The target is protein-glutamate methylesterase from Selenomonas.

Target sequence: MQTVITGLPENFPCPVVVVQHMPAGFTNALAGRLHSVSRVQVREARDGDLLEPGCVYIAPGSHHLRVLHEAGARRIALSDEPPVGNHRPAVNVMYDSVAHLGKDVVAVILTGMGSDGREGMRKIKENGGYCIAQDEATCVVYGMPKSVIDAGLADEICPLPQIAQAIEAAVRR

Starting binder sequence: DDELEKRPKKFELPLIEDEDDFRQLLRALRAKGIEVDTETLEDGYKVRFIAPVDDVFPALNQSYLEVR

Here is the predicted structure of the unmutated complex.
């Protein structure tokens, strides 16, 4: 994740939302560290935040994150619903909230255990979104990327050092 | 707390059902010099350890979404 976020250029034209499977109390420190080494703004998401270009929003541990769509604006909504697939936050919860945006979505799955995100990515791809998975060679655990690649959902399979560039290219499409 | 991710923390992971995930995680943790307590159960693997968050971060699940 750090390699991808630090690879994003200053003035990146899109907001970025990140779900990481971490306990409560760790995500604020993570966001602060990433902010200090990145060319983009990085922070822990707060309920009601507007999504702004050049900002990365990290879902706080032990909360689900959804993106809500209001007339001309997109906002973060946090909730304390039960874990989904034993995760809170769950990637599928976030992906489901943006799947209807179709072609406006670039979805990326990086190294990780299990298969959270596969079904949400399926919906994103079915609605015309662009889907990137980390390749096996650069994964620490080839679980989540394997699940989406095996399901035929990845439009692009990238080594970790190239994913930020792949994201930029996909945004320009 | 600015130093939270640098101080060692106790981790008790949810049950890991997939053997390949389990083996890959152990390899990554041990490569960092982390002592790992494991227990093989009928339906999966329990993993416990103490480490700084930064050392375990690459092995934990993550995803990334971009919205235009």
């Amino acid at each position: 994740m750090q390699t991808v976020i630090t690879g994003l250029p200053e003035n990146f034209p899109c907001p970025v939302v990140v779900v990481q499977h971490m306990p409560a109390g760790f995500t604020n420190a993570l966001a602060g560290r990433l902010h200090s080494v990145s060319r983009v703004q990085v922070r822990e998401a707060r309920d009601g935040d507007l999504l702004e270009p050049g900002c990365v929003y990290i879902a706080p541990g032990s909360h689900h994150l959804r993106v809500l769509h209001e007339a001309g604006a997109r906002r973060i909504a946090l909730s304390d619903e039960p874990p989904v697939g034993n995760h809170r936050p769950a990637v599928n919860v976030m992906y489901d909230s943006v799947a209807h945006l179709g072609k406006d979505v670039v979805a990326v799955i990086l190294t990780g255990m299990g298969s959270d995100g596969r079904e949400g990515m399926r919906k994103i791809k079915e609605n015309g979104g662009y889907c990137i998975a980390q390749d096996e060679a650069t994964c620490v655990v080839y679980g989540m990327p394997k699940s989406v690649i095996d399901a035929g959902l990845a439009d692009e399979i990238c080594p970790l050092p190239q994913i930020a560039q792949a994201i930029e290219a996909a945004v320009r499409r | 707390d600015d130093e939270l991710e640098k101080r060692p923390k106790k981790f008790e992971l949810p049950l890991i059902e997939d053997e390949d995930d389990f083996r890959q995680l152990l390899r990554a943790l041990r490569a960092k010099g982390i002592e790992v307590d494991t227990e093989t159960l009928e339906d999966g693997y329990k993993v416990r350890f103490i480490a700084p968050v930064d050392d375990v971060f690459p092995a934990l699940n993550q995803s990334y979404l971009e919205v235009r």

All structures and binding effects here are computed, not measured, and may be mistaken.

The first trial makes R68M at the binder's C-terminus. The starting design cannot be placed reliably on the target, so R68 has no assignable partners. Predicted affinity is essentially unchanged. The placement stays uncertain with methionine, and the substitution is dropped.

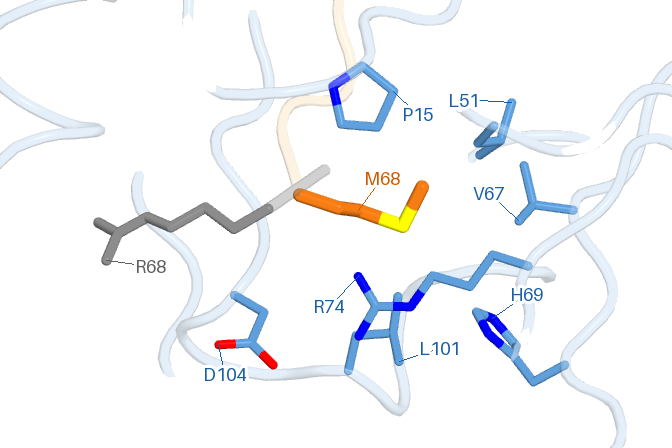
R68M is shown near target P15, R74 and D104, with the old side chain gray, the new one orange and target residues blue. Here and below, any dashes link polar atoms that lie close in one sampled model; the text follows the consensus of the predictions, so the two can differ.

Next comes V67I, in the binder's fourth strand, where the valine likewise has no defined contacts. By the score, the variant is level with the parent sequence, which stays. I67 is modelled against target F12, C14, V16, V106, I167 and V171, pairing its backbone with V106, but these contacts bring no evident advantage.

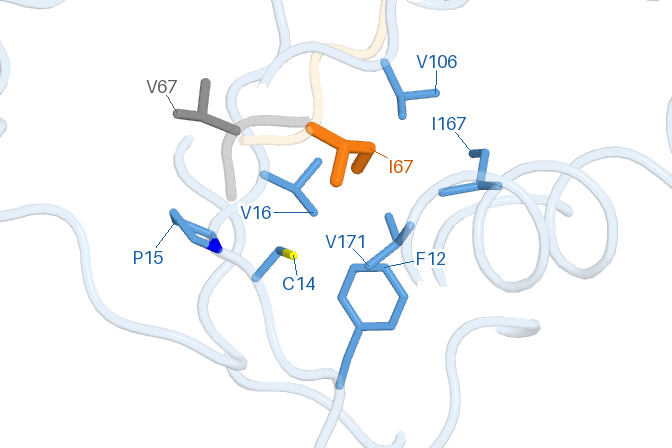
V67I is shown with target F12, C14, V16 and V106.

The third trial combines E5L in the binder's first helix with F57M in its third; neither old residue has a dependable partner. Predicted affinity rises sharply, and this becomes the parent sequence. L5 rests against target F26 and A29, and M57 against target Q20 and L30. Leucine probably suits that nonpolar surface better than charged glutamate, and flexible methionine may fit where a rigid ring cannot, but neither substitution can be credited alone.

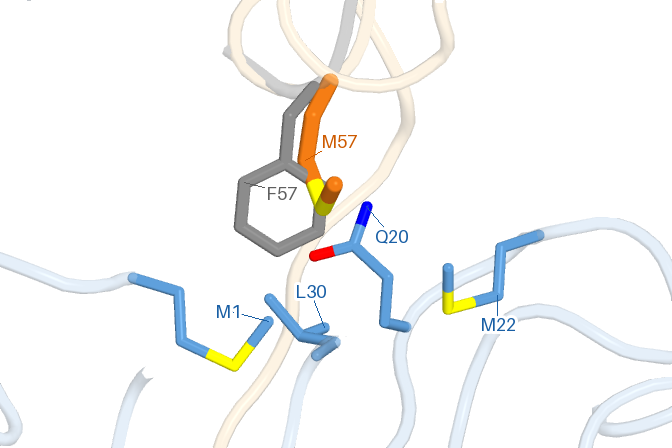
F57M is shown with target M1, Q20, M22 and L30.

V53N replaces a third-helix valine that leans on target F26. The variant is inferior by the score. N53 only grazes target M22 and F26, while binder K9 and F11 lose target P23. A polar amide seems to loosen this hydrophobic cluster.

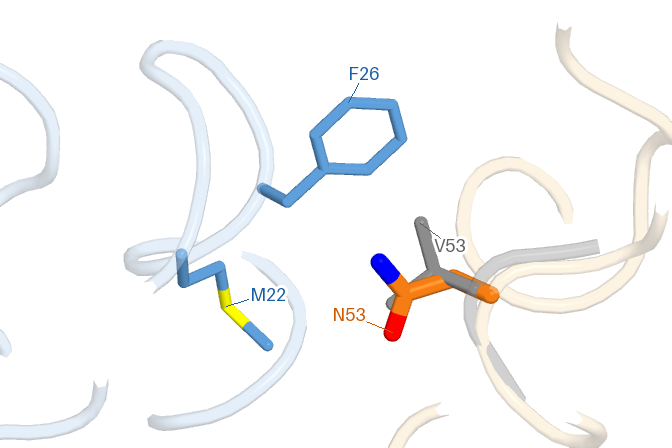
V53N is shown with target M22 and F26.

D54Q and N61F are tried together. D54, in the third helix, forms a salt bridge with target R33. N61, in the following loop, hydrogen-bonds to target Q20, H21 and M113 and touches G112 and M144. Predicted affinity falls. Q54 keeps an uncharged hydrogen bond to R33, F61 retains only a contact with H21, and binder K9 and F11 again leave target P23. Losing either the charge pair or the loop's hydrogen bonds could be responsible.

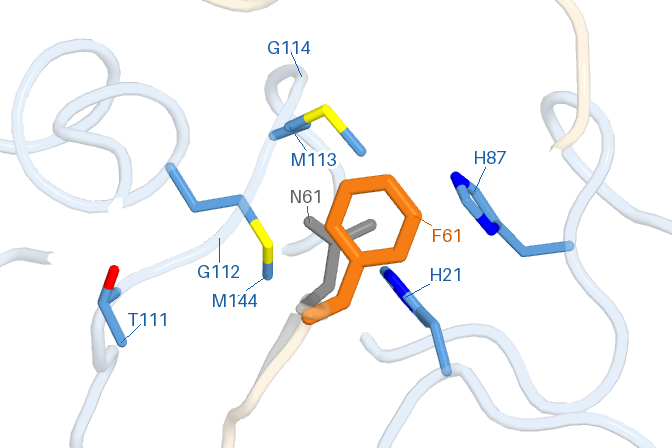
N61F is shown with target H21, G112, M113 and M144.

Y64F removes the hydroxyl from a fourth-strand tyrosine that touches target M1, V4, I5, V18, V108 and L110 and hydrogen-bonds to M1, Y95 and V108. The score hardly moves, so tyrosine stays. F64 lies against a different set of target residues, V91, M94, Y95 and A107, perhaps trading one hydrophobic setting for a comparable one.

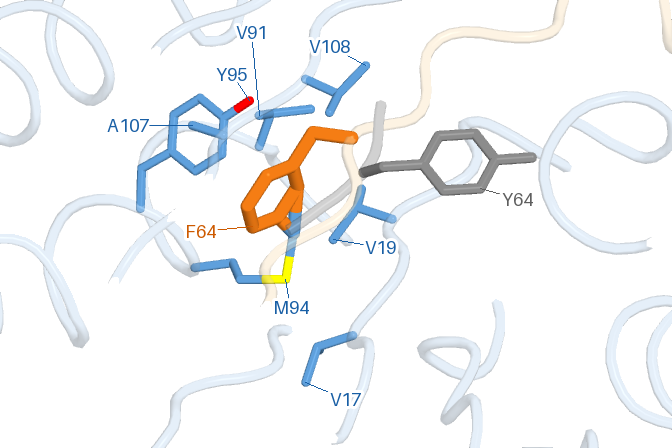
Y64F is shown with target V91, M94, Y95 and A107.

In the loop before that strand, L60F alters a leucine that just brushes target Q20, H21, T111 and G112. Predicted affinity holds steady, and the parent sequence is retained. The ring reaches target M113, while binder S63 and Y64 gain target M1 and V91, respectively. The added contacts apparently offer little net benefit.

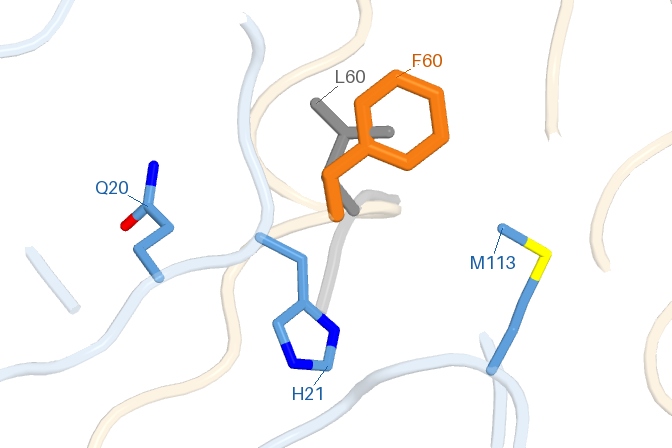
L60F is shown with target Q20, H21 and M113.

K6R changes a first-helix lysine in only glancing contact with target R33. The variant ties with the parent sequence and is set aside. R6 finds no lasting partner, suggesting that neither positive side chain contributes much here.

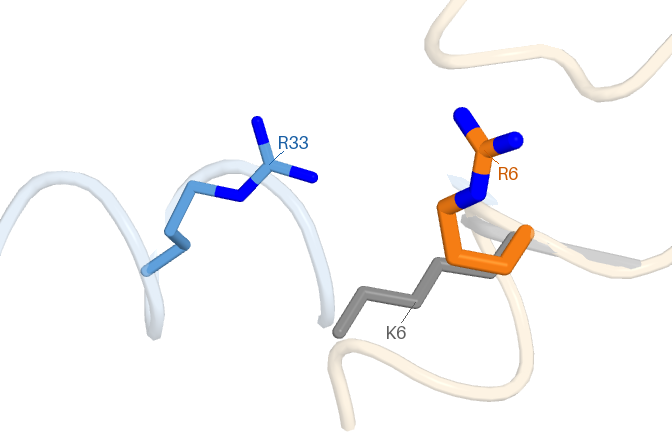
K6R is shown with target R33.

The ninth trial pairs two loop substitutions, I16L and N61K. I16 touches target M113, and N61 makes its hydrogen bonds to target Q20, H21 and M113. By the score, the pair is inferior. L16 still meets M113, and K61 preserves most of asparagine's interactions while adding a hydrogen bond to target H87. The contacts do not readily explain the decline, though confining a charged lysine may carry a cost.

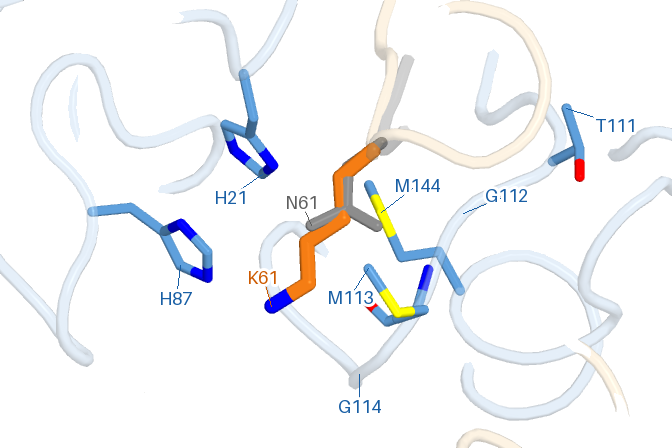
N61K is shown with target H21, H87, M113 and M144.

Y64I returns to the binder tyrosine lying among target M1, V4, I5, V18, V108 and L110. There is a large rise in predicted affinity, and I64 joins the parent sequence. It keeps M1, V4, V108 and L110, along with backbone hydrogen bonds to target Y95 and V108. Elsewhere, binder V53 gains target P23, binder L60 settles against target H21, and binder M57 forms a backbone hydrogen bond to target Q20. Isoleucine favors strand geometry and is smaller than tyrosine or phenylalanine, so it may let the surrounding interface seat better despite touching less itself.

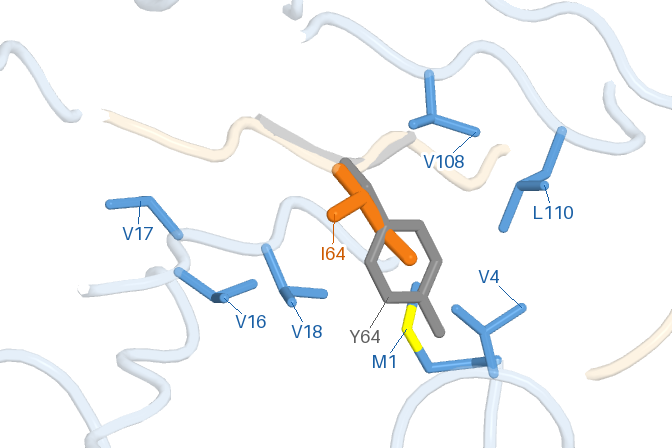
Y64I is shown with target M1, V4, V108 and L110.

S63I changes the neighboring serine, which touches target V91 and pairs its backbone with target V19. Predicted affinity falls steeply. I63 keeps both interactions and adds packing against target V19, Y95 and M144, but the contacts just gained by binder V53, M57 and L60 disappear. The extra bulk probably shifts the preceding loop and helix, so richer local packing comes at their expense.

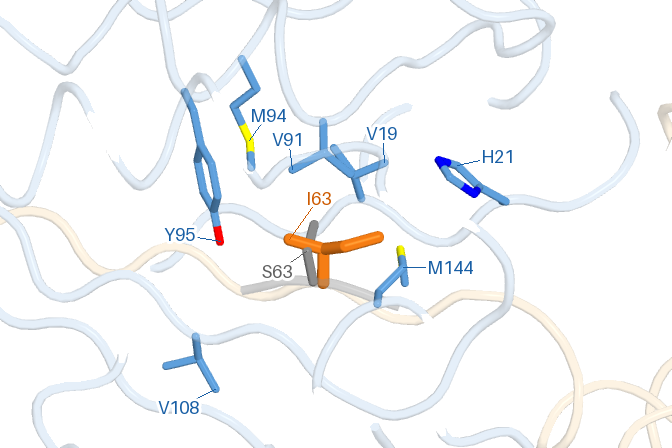
S63I is shown with target V19, V91, Y95 and M144.

D2G and N61S follow as a pair. In the parent sequence, first-helix D2 forms a salt bridge with target R33, while N61 hydrogen-bonds to target H21 and M113 and touches G112 and M144. The result is far inferior by the score. G2 loses the bridge, S61 keeps the hydrogen bonds but leaves G112, and binder V53, M57 and L60 give up their recent gains. The lost charge, glycine's poor helix propensity and serine's shorter reach could all contribute.

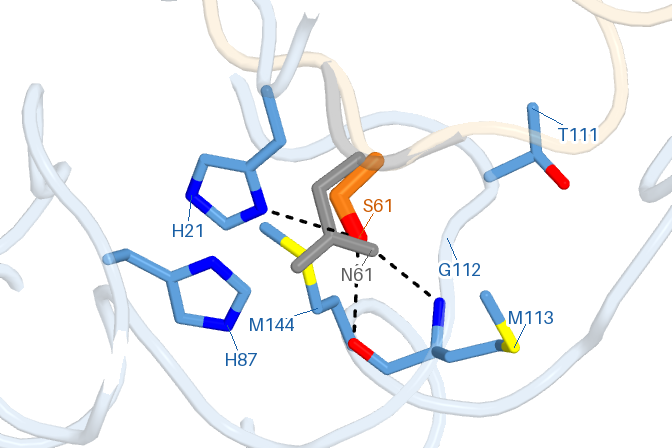
N61S is shown with target H21, G112, M113 and M144.

Another trial joins L5I with L60N. Binder L5 covers target F26, A29 and R33, and binder L60 touches target H21. Predicted affinity falls by a wide margin. I5 retains only R33, N60 moves to target Q20, and binder V53, Q62 and I64 also shed contacts. Branching close to the backbone may suit the first helix poorly, or the loop may miss its nonpolar side chain; the trial cannot separate the two.

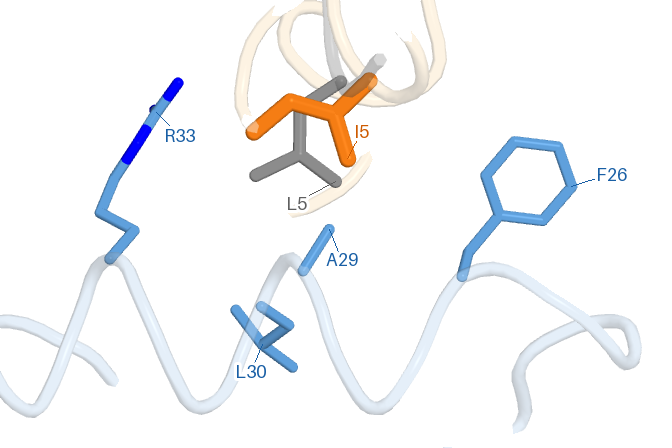
L5I is shown with target F26, A29, L30 and R33.

D54A changes the third-helix aspartate that pairs with target R33, this time alone. The variant scores as inferior to the parent sequence. A54 makes no persistent contact, and binder I64 slips away from target M1. This supports the inference that the salt bridge is useful, consistent with the earlier trial containing D54Q.

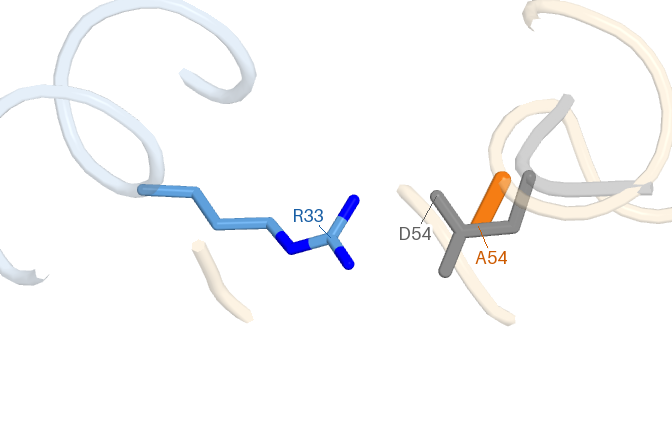
D54A is shown with target R33.

E66V replaces a fourth-strand glutamate that sits against target F12, C14, I167 and V171 and pairs its backbone with target V106. The variant is superior by the score and becomes the parent sequence. V66 keeps that pairing and nestles among target F12, C14 and V16, while binder R68 gains a hydrogen bond to the backbone of target R173. Valine likely helps by suiting the strand and removing a charge from a hydrophobic pocket.

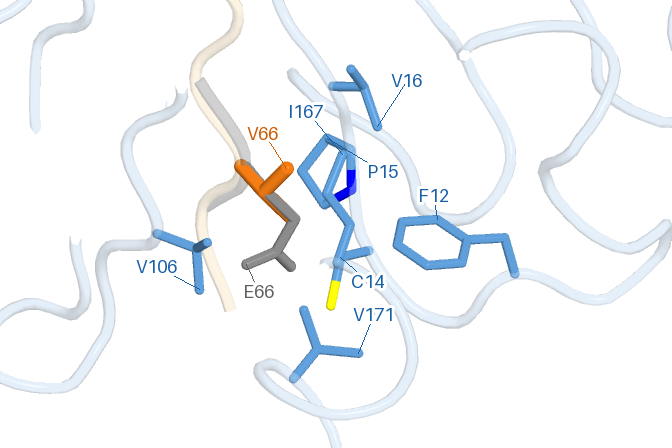
E66V is shown with target F12, C14, V16 and V106.

M57R alters the third-helix methionine that contacts target Q20, M22 and L30. Predicted affinity stays about the same, so methionine remains. R57 keeps L30 and the backbone hydrogen bond to Q20 and adds a hydrogen bond to target Q2, but its positive charge approaches target R33. The new bond and the repulsion may roughly cancel.

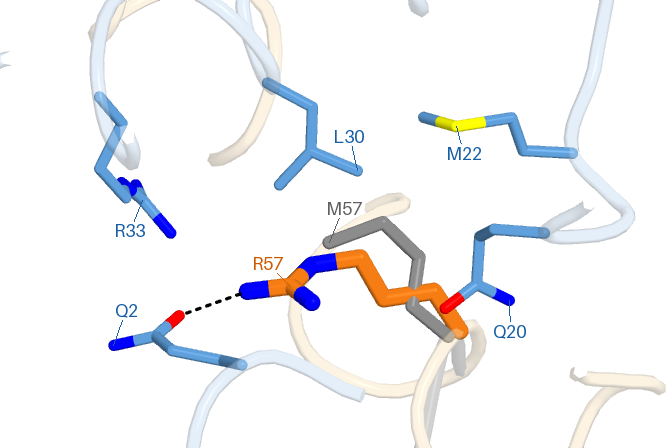
M57R is shown with target Q2, Q20, L30 and R33.

The best design overall carries E5L, F57M, Y64I and E66V, and its predicted affinity is far above that of the start.

Final binder sequence: DDELLKRPKKFELPLIEDEDDFRQLLRALRAKGIEVDTETLEDGYKVRFIAPVDDVMPALNQSILVVR

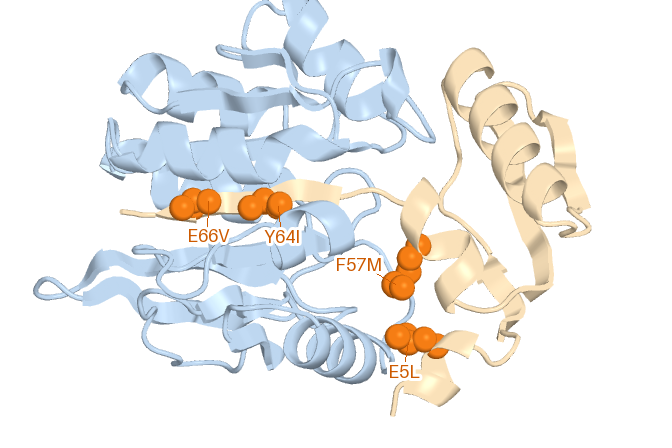
The whole final complex is shown with the target pale blue, the binder pale orange and the side chains that differ from the start as orange spheres.

The predictions favor a binder whose fourth strand pairs its backbone with target V17, V19, V106, V108 and L110. Along that strand, they prefer compact, branched hydrophobic residues at positions 64 and 66 and a small serine at 63. In the preceding loop they favor keeping N61 beside target H21 and M113, although its replacements all come with a second substitution. On the binder's helices, nonpolar L5, V53 and M57 cover the target surface around F26 and L30, with arginine tolerated at 57, while acidic D2 and D54 pair with target R33. The changes to avoid in the binder, by these predictions, are added bulk at 63, an aromatic ring at 64, glutamate at 66, a polar amide at 53 and loss of the negative charge facing target R33.